The target was the carboxysome shell protein CsoS1C.

Target sequence: MSTEYGIALGMIETRGLVPAIEAADAMTKAAEVRLVSREFVGGGYVTVLVRGETGAVNAAVRAGADACERVGDGLVAAHIIARPHKEVEPVLALGNSSPDRS

Starting antibody Fv, numbered sequentially along each chain: VH: EVKLEESGGGLVQPGGSMKLSCVASGFDSSYYRMNWVRQSPEKGLEWVAEISIFSPSAVTYYAESVKGRFTISSDKSKRSVYLQMNNLRAEDTGIYFCSLTVKLRGYWGQGTLVTVSS VL: QAVVTQESALTTSPGETVTLTCRSSTGAITESNQANWVQEKPDHLFTGLIGGTTKRNPGVPARFSGSLIGDKAALTITGAQTDDEAIYFCALSGPKGTVFGGGTKLTVL

Backbone model:
């Protein structure tokens, strides 16, 4: 049972590690989602990724975004892809280490 | 300064339809929520619907009493939110407020009256 | 569905400190519940005071503060003024929507 739960993908980009930890904690407490990655991007940005059923991912991303807002000015972006295309899945595994934008 | 202005309320017969609009200005954020909340003497303040805006995504939520009849939508370029109300009932009568949550702070409009009556 | 309970009415005097409370039927209110406080004045004039349990809106006087006290959310007015006479609503925002309390009528005499 090492495959992903559900097909939806939730992503939160933060300014700093502390908001990222708060977001990850809030997301996993709010819904049945699996935290699949925390990617460190140059310049102190961190991206948190979760997978699960669409409704669960929606609830998780909302909770995570709010948690970032509670911790300084920590939220940069939040995104939801309800059904990533099958051919995108291998790229998502690579994209979890998103290239530095510096 | 954040400003909200609702419009579109009025008198409508049971079973009818109506569309409310809300324009929000004076904020700059990629993440915000817009809500419709209604007030009536019988029920006080009652949350109706939310649209959570994650640029470029959006997620909607509805109170059980309005699911299947009401649709919340947005036009992000205009900072506008809409509430399409179908199959209206007498219990939908009330003052409908648009509220914005941004940076955890809530802002309210002045409301628009919806009366559902024969 | 959650029920949010507030005092129905409170009376205070100018210069006094008064605390309004907000309780959830589903358990203790925590930071994740995002308690919000809204003031209603005649005629249906709503002003947001506190969001995210503790975050004061811009322009809201410093005498208004939000906190958690035990299992409840609280709005404290330090040094009440006569124009603070209003109805104060607590709202709890969560992943499935927002629940409003019945409101507390504050009288300042």
């Amino acid at each position: 049972m090492s495959t992903e739960y559900g097909i939806a993908l939730g992503m939160i980009e933060t300014r700093g590690l502390v908001p990222a930890i708060e977001a990850a904690d809030a997301m996993t407490k709010a819904a049945e989602v699996r935290l699949v990655s925390r990617e460190f991007v140059g310049g102190g940005y961190v991206t948190v990724l979760v997978r699960g059923e669409t409704g669960a991912v929606n609830a998780a991303v909302r909770a995570g975004a709010d948690a970032c807002e509670r911790v300084g000015d920590g939220l940069v972006a939040a995104h939801i892809i309800a059904r990533p295309h099958k051919e995108v899945e291998p790229v998502l595994a690579l994209g979890n280490s998103s290239p530095d934008r510096s | 300064e954040v400003k909200l202005e609702e419009s579109g309320g009025g008198l409508v017969q049971p079973g009818g339809s109506m569309k409310l609009s809300c324009v929000a200005s004076g904020f700059d954020s990629s993440y915000y929520r817009m809500n419709w909340v209604r007030q009536s003497p019988e029920k006080g303040l009652e949350w109706v619907a939310e649209i959570s805006i994650f640029s470029p995504s959006a997620v909607t939520y509805y109170a059980e009493s309005v699911k299947g009849r009401f649709t919340i939508s947005s036009d992000k370029s205009k900072r506008s939110v809409y509430l399409q109300m179908n199959n209206l009932r007498a219990e939908d009568t009330g003052i409908y407020f648009c509220s914005l949550t941004v940076k955890l702070r809530g802002y309210w409009g002045q409301g628009t009256l919806v009366t559902v009556s024969s | 569905q959650a029920v949010v309970t507030q005092e129905s009415a409170l009376t205070t005097s100018p210069g006094e400190t008064v605390t309004l409370t907000c309780r959830s039927s589903t358990g203790a209110i925590t930071e994740s519940n995002q308690a919000n406080w809204v003031q209603e004045k005649p005629d249906h004039l709503f002003t947001g005071l506190i969001g995210g349990t503790t975050k004061r809106n811009p322009g809201v006087p410093a005498r208004f503060s939000g906190s958690l006290i035990g299992d409840k959310a609280a709005l404290t007015i330090t040094g009440a003024q006569t124009d603070d006479e209003a109805i104060y609503f607590c709202a709890l925002s969560g992943p499935k929507g927002t629940v409003f309390g019945g409101g507390t009528k504050l009288t300042v005499l």

Every structure and outcome here is a computational prediction, with no experimental confirmation.

## Trial 1: light-chain K55→R

Light-chain K55→R left predicted affinity about level with the starting design, which remained the parent. Lysine had only grazed target R70, whereas arginine hydrogen-bonded to the backbone of target E69. Heavy-chain Y31 lost its packing against that same glutamate, perhaps cancelling the benefit.

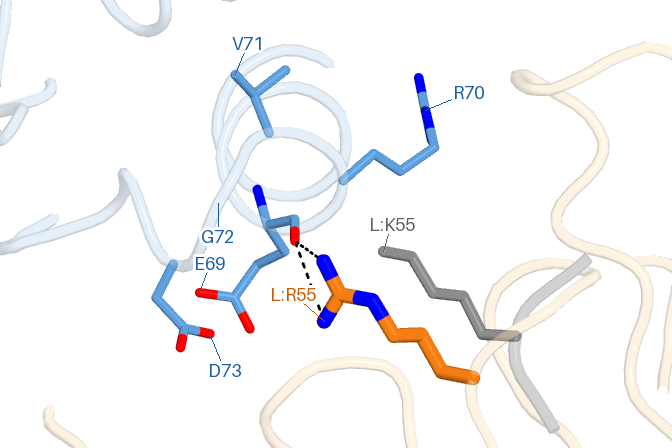
Light-chain K55→R near target E69 and R70, with the old side chain gray, the new one orange and target residues blue. The close-ups each come from a single predicted structure, whose polar contacts are dashed; a bond that most other predictions lack is treated as absent in the text.

## Trial 2: heavy-chain S57→I

In the modelled complex, heavy-chain S57→I was an affinity-neutral change. Isoleucine rested against target I80, which serine had scarcely reached, but the added hydrophobic contact brought no clear advantage and was not kept.

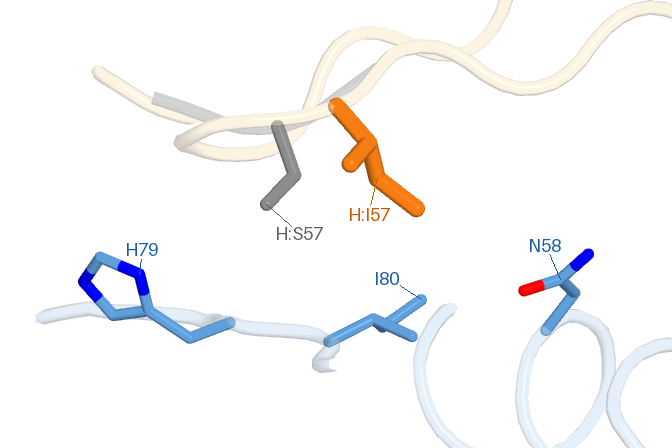
Heavy-chain S57→I beside target N58, H79 and I80.

## Trial 3: light-chain E31→D

On this prediction, light-chain E31→D would make binding little different. Both acids only brushed target R70, and heavy-chain Y31 lost its packing against target E69. The parent kept glutamate.

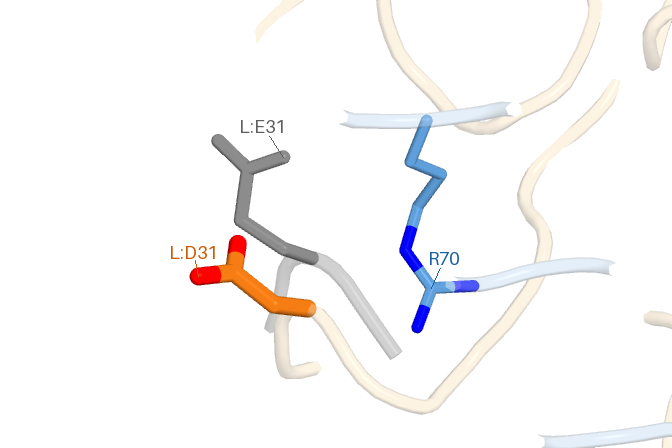
Light-chain E31→D with target R70.

## Trial 4: heavy-chain L104→I

Heavy-chain L104→I gave roughly the parent's predicted affinity. Leucine, in CDR-H3, lay against target helix residues E69 and R70, and isoleucine touched these plus D66. Either aliphatic shape seemed to suit the carbon portions of those charged side chains, and leucine stayed.

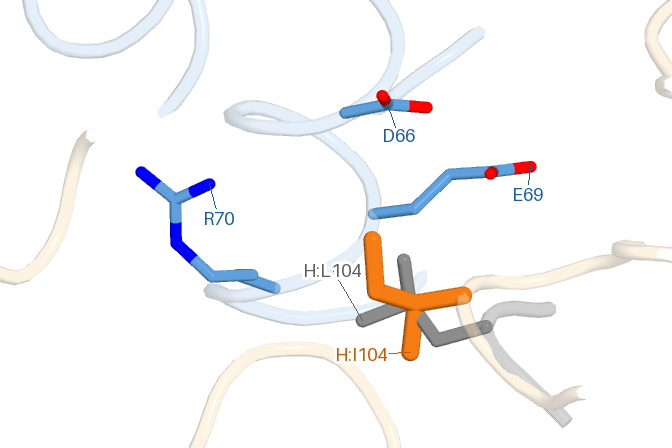
Heavy-chain L104→I beside target D66, E69 and R70.

## Trial 5: light-chain Q34→N

For the binder in complex with the target, light-chain Q34→N was predicted to enhance affinity. Glutamine, in CDR-L1, had packed against and hydrogen-bonded to target D66. Asparagine kept both interactions and added a hydrogen bond to target R70, while light-chain E31 settled against that arginine. The shorter amide probably sat better between two residues one helical turn apart. This variant became the parent.

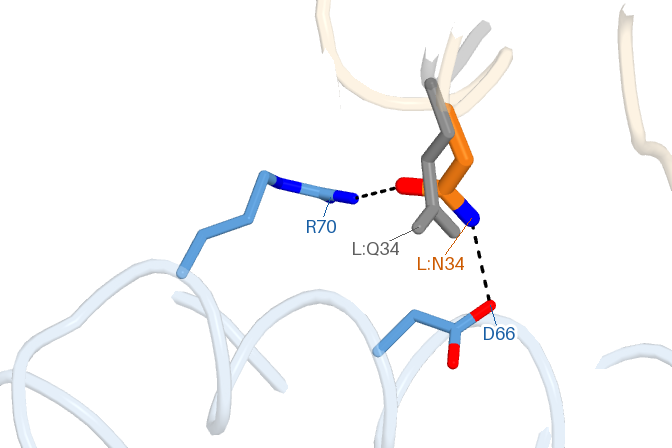
Light-chain Q34→N with target D66 and R70.

## Trial 6: heavy-chain S30→V

By this prediction, heavy-chain S30→V would make binding stronger. In the parent, this CDR-H1 serine made only glancing contact with target V76, but valine nestled against both L75 and V76. Matching a nonpolar side chain to a nonpolar patch is the likely explanation. Packing also appeared between heavy-chain Y31 and target D66, and between light-chain K55 and target R70. Valine was carried forward.

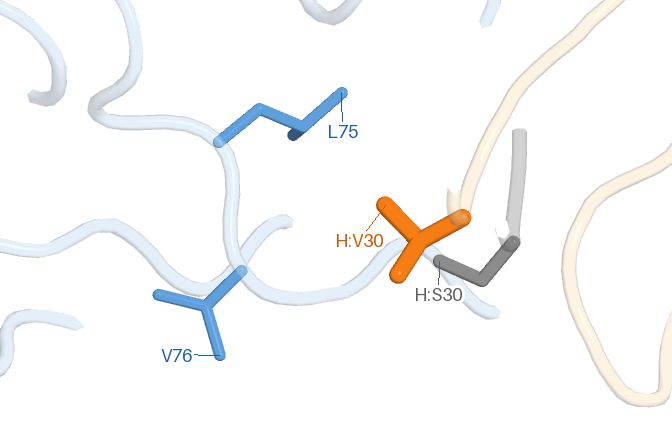
Heavy-chain S30→V beside target L75 and V76.

## Trial 7: heavy-chain P56→N

Heavy-chain P56→N produced a gain in predicted affinity and joined the parent. Proline, in CDR-H2, had simply leaned on target H79. Asparagine kept that contact and hydrogen-bonded to target H79 and the I80 backbone.

Heavy-chain S57 lost its own bond to the I80 backbone, but heavy-chain S55 gained backbone and side-chain hydrogen bonds to the backbone of target A78. Removing the rigid proline may have helped the loop align with this target strand.

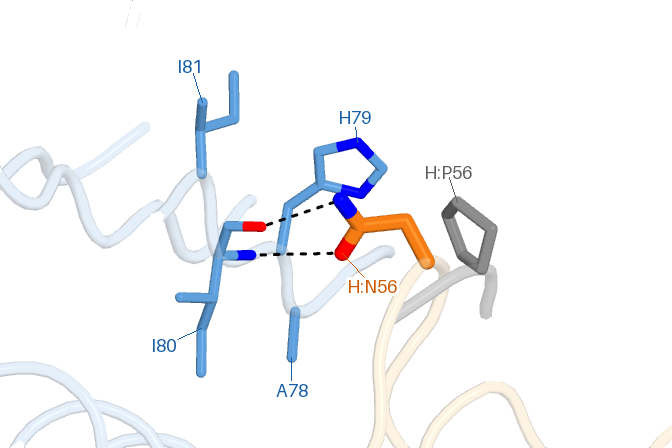
Heavy-chain P56→N alongside target A78, H79, I80 and I81.

## Trial 8: heavy-chain M34→V

Heavy-chain M34→V was affinity-neutral in the computed complex. Neither residue made consistent contact with the target. Heavy-chain V30 picked up packing against target A77 to no clear effect, and methionine stayed.

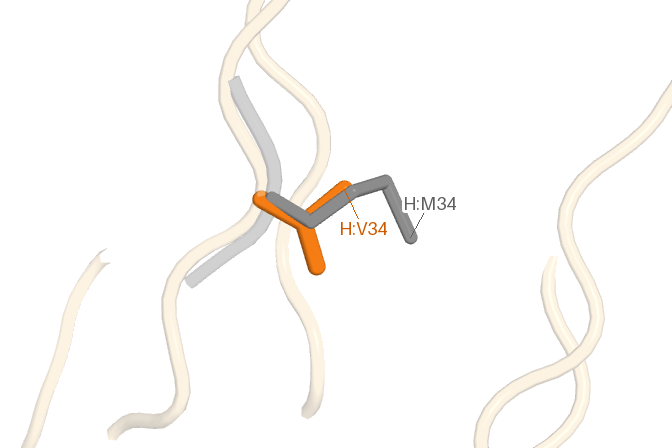
Heavy-chain M34→V, with no target residue close enough to draw.

## Trial 9: heavy-chain L104→Y

On this prediction, heavy-chain L104→Y would make binding weaker. Leucine now lay across target D66, E69 and R70. Tyrosine retained the latter two contacts but traded packing on D66 for a hydrogen bond to its backbone, and light-chain K55 stopped packing against target R70. Since isoleucine had been tolerated, the larger ring may have fitted poorly. The replacement was dropped.

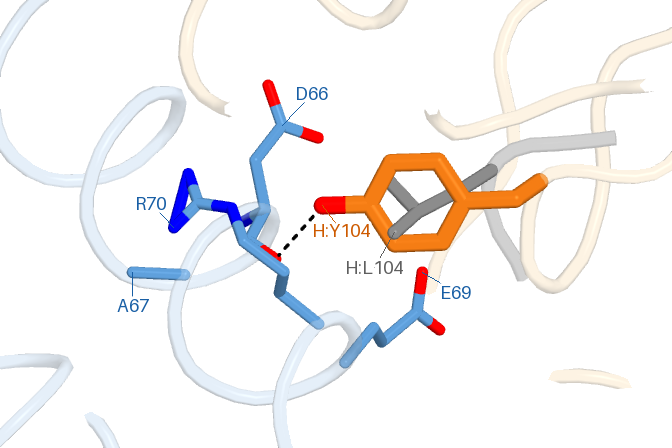
Heavy-chain L104→Y near target D66, E69 and R70.

## Trial 10: heavy-chain S29→E + L104→Y

Heavy-chain S29→E + L104→Y caused a large loss of predicted affinity, and neither was kept. Serine had skimmed target E69, whereas glutamate found no lasting contact. Tyrosine behaved as before, with an extra hydrogen bond to target R70. Heavy-chain K103 gained a salt bridge to target D73, but heavy-chain V30 lost its packing on target L75, and light-chain N34 its bond to target R70.

The pair fared worse than tyrosine alone, suggesting that glutamate added a penalty, possibly through repulsion from target E69.

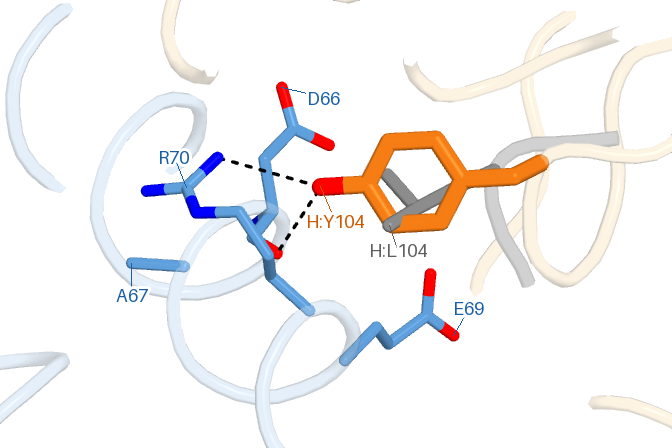
Heavy-chain L104→Y with target D66, A67, E69 and R70.

## Trial 11: light-chain S32→R

In the modelled complex, light-chain S32→R was neutral for affinity. Serine had hardly touched target R70, while arginine reached target K29, packing against it and bonding to its backbone. The cost of ordering a long side chain near another positive charge may have offset those contacts. The parent was unchanged.

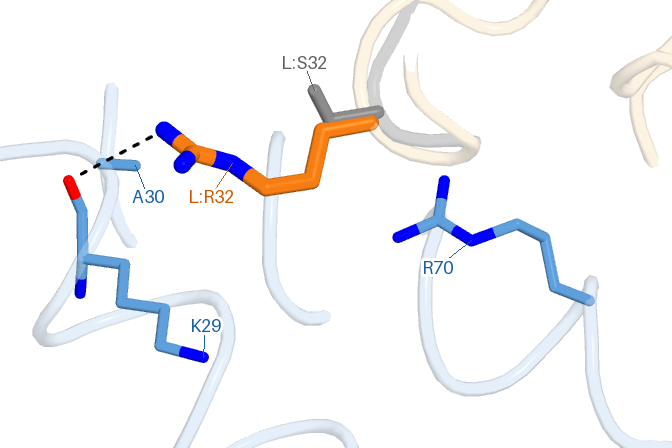
Light-chain S32→R near target K29, A30 and R70.

## Trial 12: heavy-chain Y31→N

Heavy-chain Y31→N would, as predicted here, weaken binding. The CDR-H1 tyrosine had covered target A65, D66, E69 and L75 while hydrogen-bonding to D66. Asparagine bonded to both acids but packed only against A65 and L75. Even with a salt bridge gained between heavy-chain K103 and target D73, polar contacts apparently could not replace the ring's broad coverage. Tyrosine stayed.

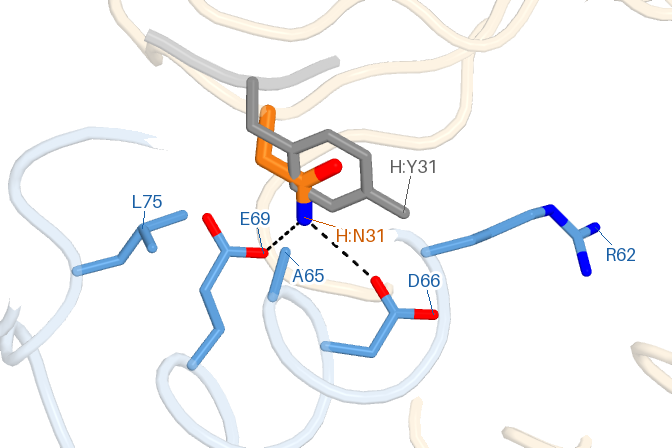
Heavy-chain Y31→N among target A65, D66, E69 and L75.

## Trial 13: heavy-chain S55→N

Heavy-chain S55→N came out near parity in predicted affinity and was not adopted. Asparagine preserved serine's hydrogen bonds to the backbone of target A78 and added packing against A77 and H79. Those shared bonds may have mattered more than the extra surface.

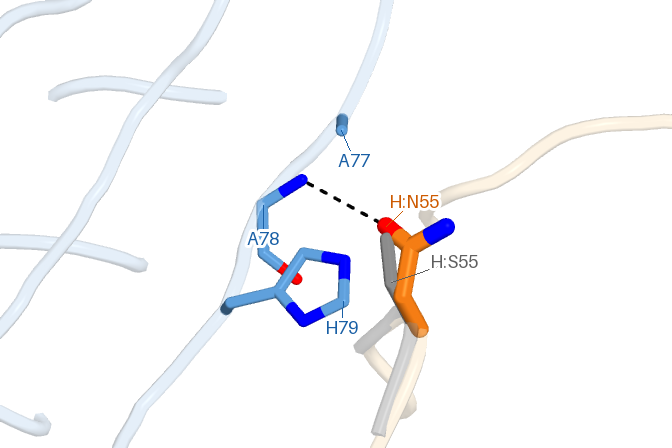
Heavy-chain S55→N beside target A77, A78 and H79.

## Trial 14: heavy-chain S57→E

For the bound antibody, heavy-chain S57→E was computed to be affinity-neutral. Like isoleucine earlier, glutamate turned a faint touch on target I80 into packing. Similar outcomes from such different side chains suggested a permissive position, and serine remained.

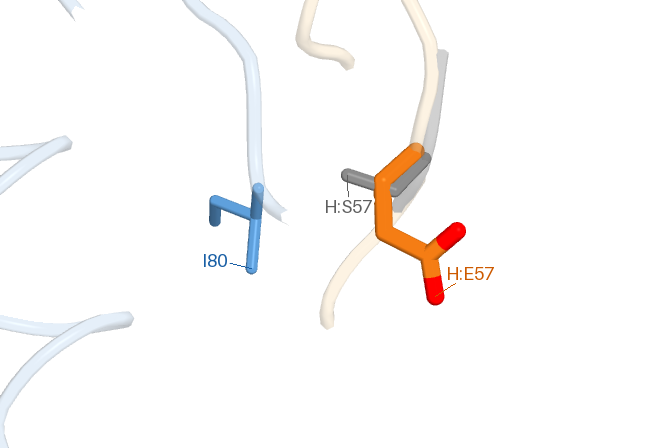
Heavy-chain S57→E with target I80.

## Trial 15: light-chain G94→D

On this prediction, light-chain G94→D would leave binding much the same. The CDR-L3 glycine had marginal contact with target R62. Aspartate hydrogen-bonded to it through the binder's backbone but formed no salt bridge, so the added charge seemingly went unused. Glycine was retained.

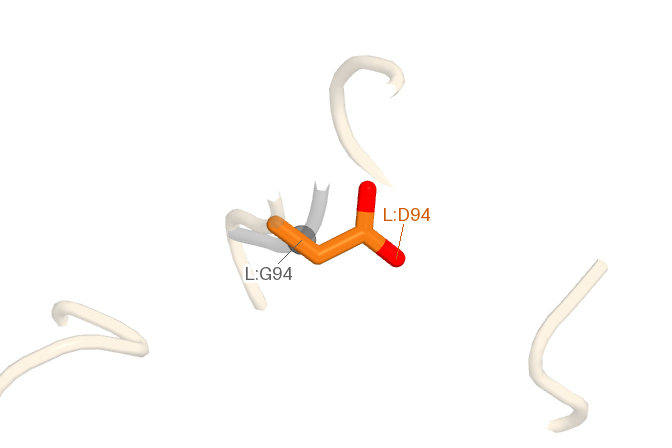
Light-chain G94→D, with no target residue near enough to be shown.

## Trial 16: heavy-chain S29→H + S52→T

Heavy-chain S29→H + S52→T gave a predicted affinity gain, and both entered the parent. Histidine packed against and hydrogen-bonded to target E69, which serine had only grazed. Position 52 barely reached target R62 with either residue. Meanwhile, heavy-chain Y31 lost packing on target E69 and gained a bond to the R62 backbone. The contacts make histidine the more plausible contributor, but neither replacement was tested alone.

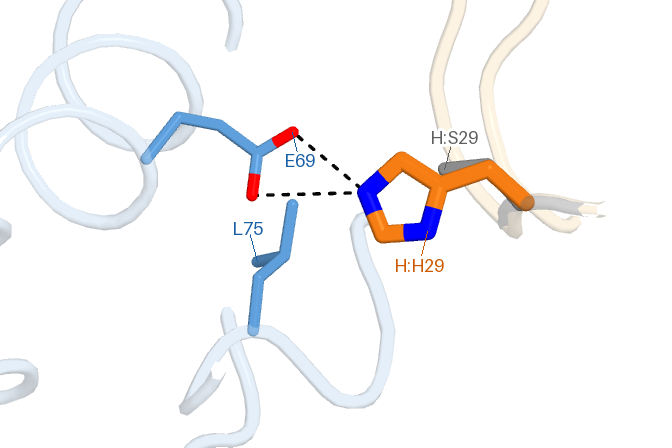
Heavy-chain S29→H beside target E69 and L75.

## Trial 17: heavy-chain S55→F

In the modelled complex, heavy-chain S55→F reduced affinity. Phenylalanine kept the backbone-to-backbone bond with target A78 but lost serine's side-chain bond there, along with packing on A77 and H79. Heavy-chain N56 also lost its bond to the target I80 backbone. Unlike serine and asparagine, this bulky side chain cannot donate a hydrogen bond, which probably loosened the loop's hold on the strand. It was discarded.

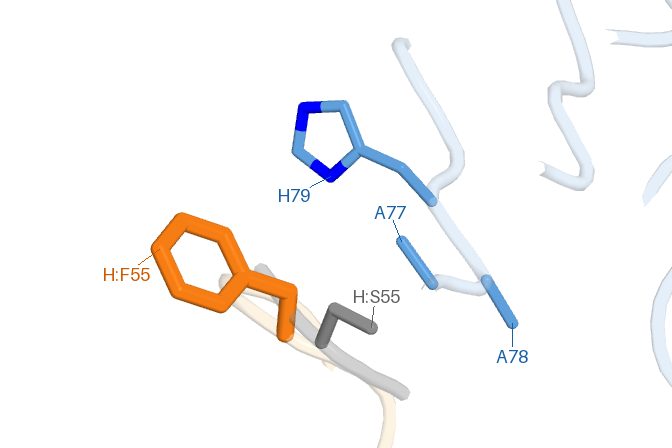
Heavy-chain S55→F alongside target A77, A78 and H79.

## Trial 18: light-chain N34→R + G94→S

By this prediction, light-chain N34→R + G94→S would make little difference to binding, so the parent stood. Arginine exchanged asparagine's hydrogen bonds to target D66 and R70 for packing and a salt bridge with D66, while approaching the like-charged target R62. Serine, like glycine, scarcely touched R62. Light-chain P95 gained packing on target A59 and R62, but light-chain E31 lost its backbone bond to target R70. Gains and losses may have balanced.

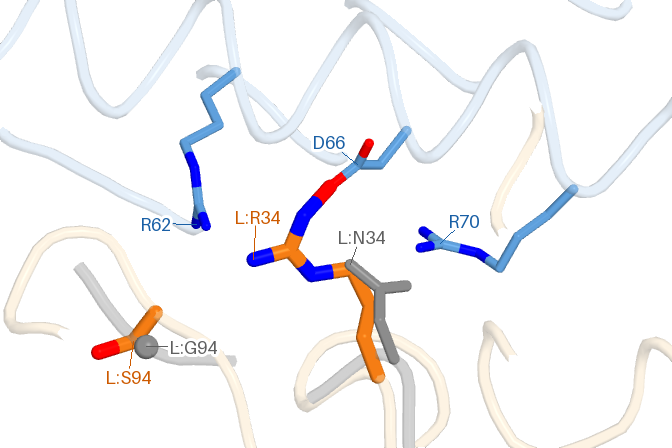
Light-chain N34→R + G94→S with target R62, D66 and R70.

## The resulting design

The best design combined light-chain Q34→N with heavy-chain S29→H + S30→V + S52→T + P56→N, and its predicted binding was far better than at the start.

Final sequence: VH: EVKLEESGGGLVQPGGSMKLSCVASGFDHVYYRMNWVRQSPEKGLEWVAEITIFSNSAVTYYAESVKGRFTISSDKSKRSVYLQMNNLRAEDTGIYFCSLTVKLRGYWGQGTLVTVSS VL: QAVVTQESALTTSPGETVTLTCRSSTGAITESNNANWVQEKPDHLFTGLIGGTTKRNPGVPARFSGSLIGDKAALTITGAQTDDEAIYFCALSGPKGTVFGGGTKLTVL

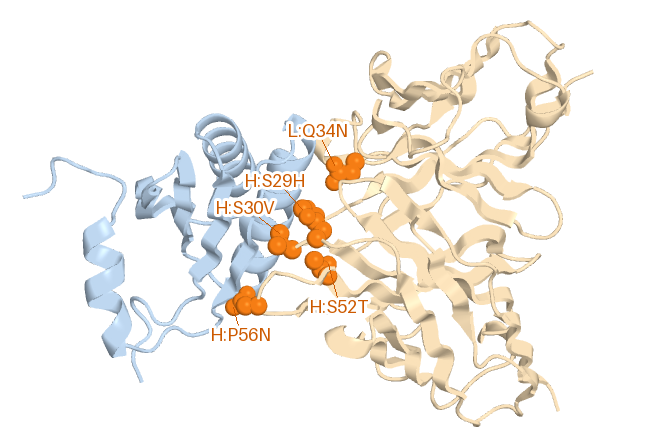
The whole final complex, with the target pale blue, the binder pale orange and side chains that differ from the start as orange spheres.

## What this target wants

Along the target's charged helix, the predictions favored well-placed polar groups backed by packing: a short amide at light-chain 34 bridging target D66 and R70, tyrosine at heavy-chain 31, and an aliphatic side chain at heavy-chain 104. Histidine at heavy-chain 29, facing target E69, was favored together with threonine at 52. Heavy-chain R33 and E50, never varied, supplied salt bridges to target D66 and R62, respectively.

Along the target's strand, the predictions favored a small hydrophobic residue at heavy-chain 30 against target L75 and V76, and compact hydrogen-bonding residues at heavy-chain 55 and 56 for the target backbone. Heavy-chain F54, also never varied, packed across both helix and strand.

The predictions argued against aromatic bulk at heavy-chain 55 or 104, giving up the ring at heavy-chain 31 and, less certainly, an acid at heavy-chain 29. Extra contacts from heavy-chain 57 or light-chain 32 offered no clear predicted benefit.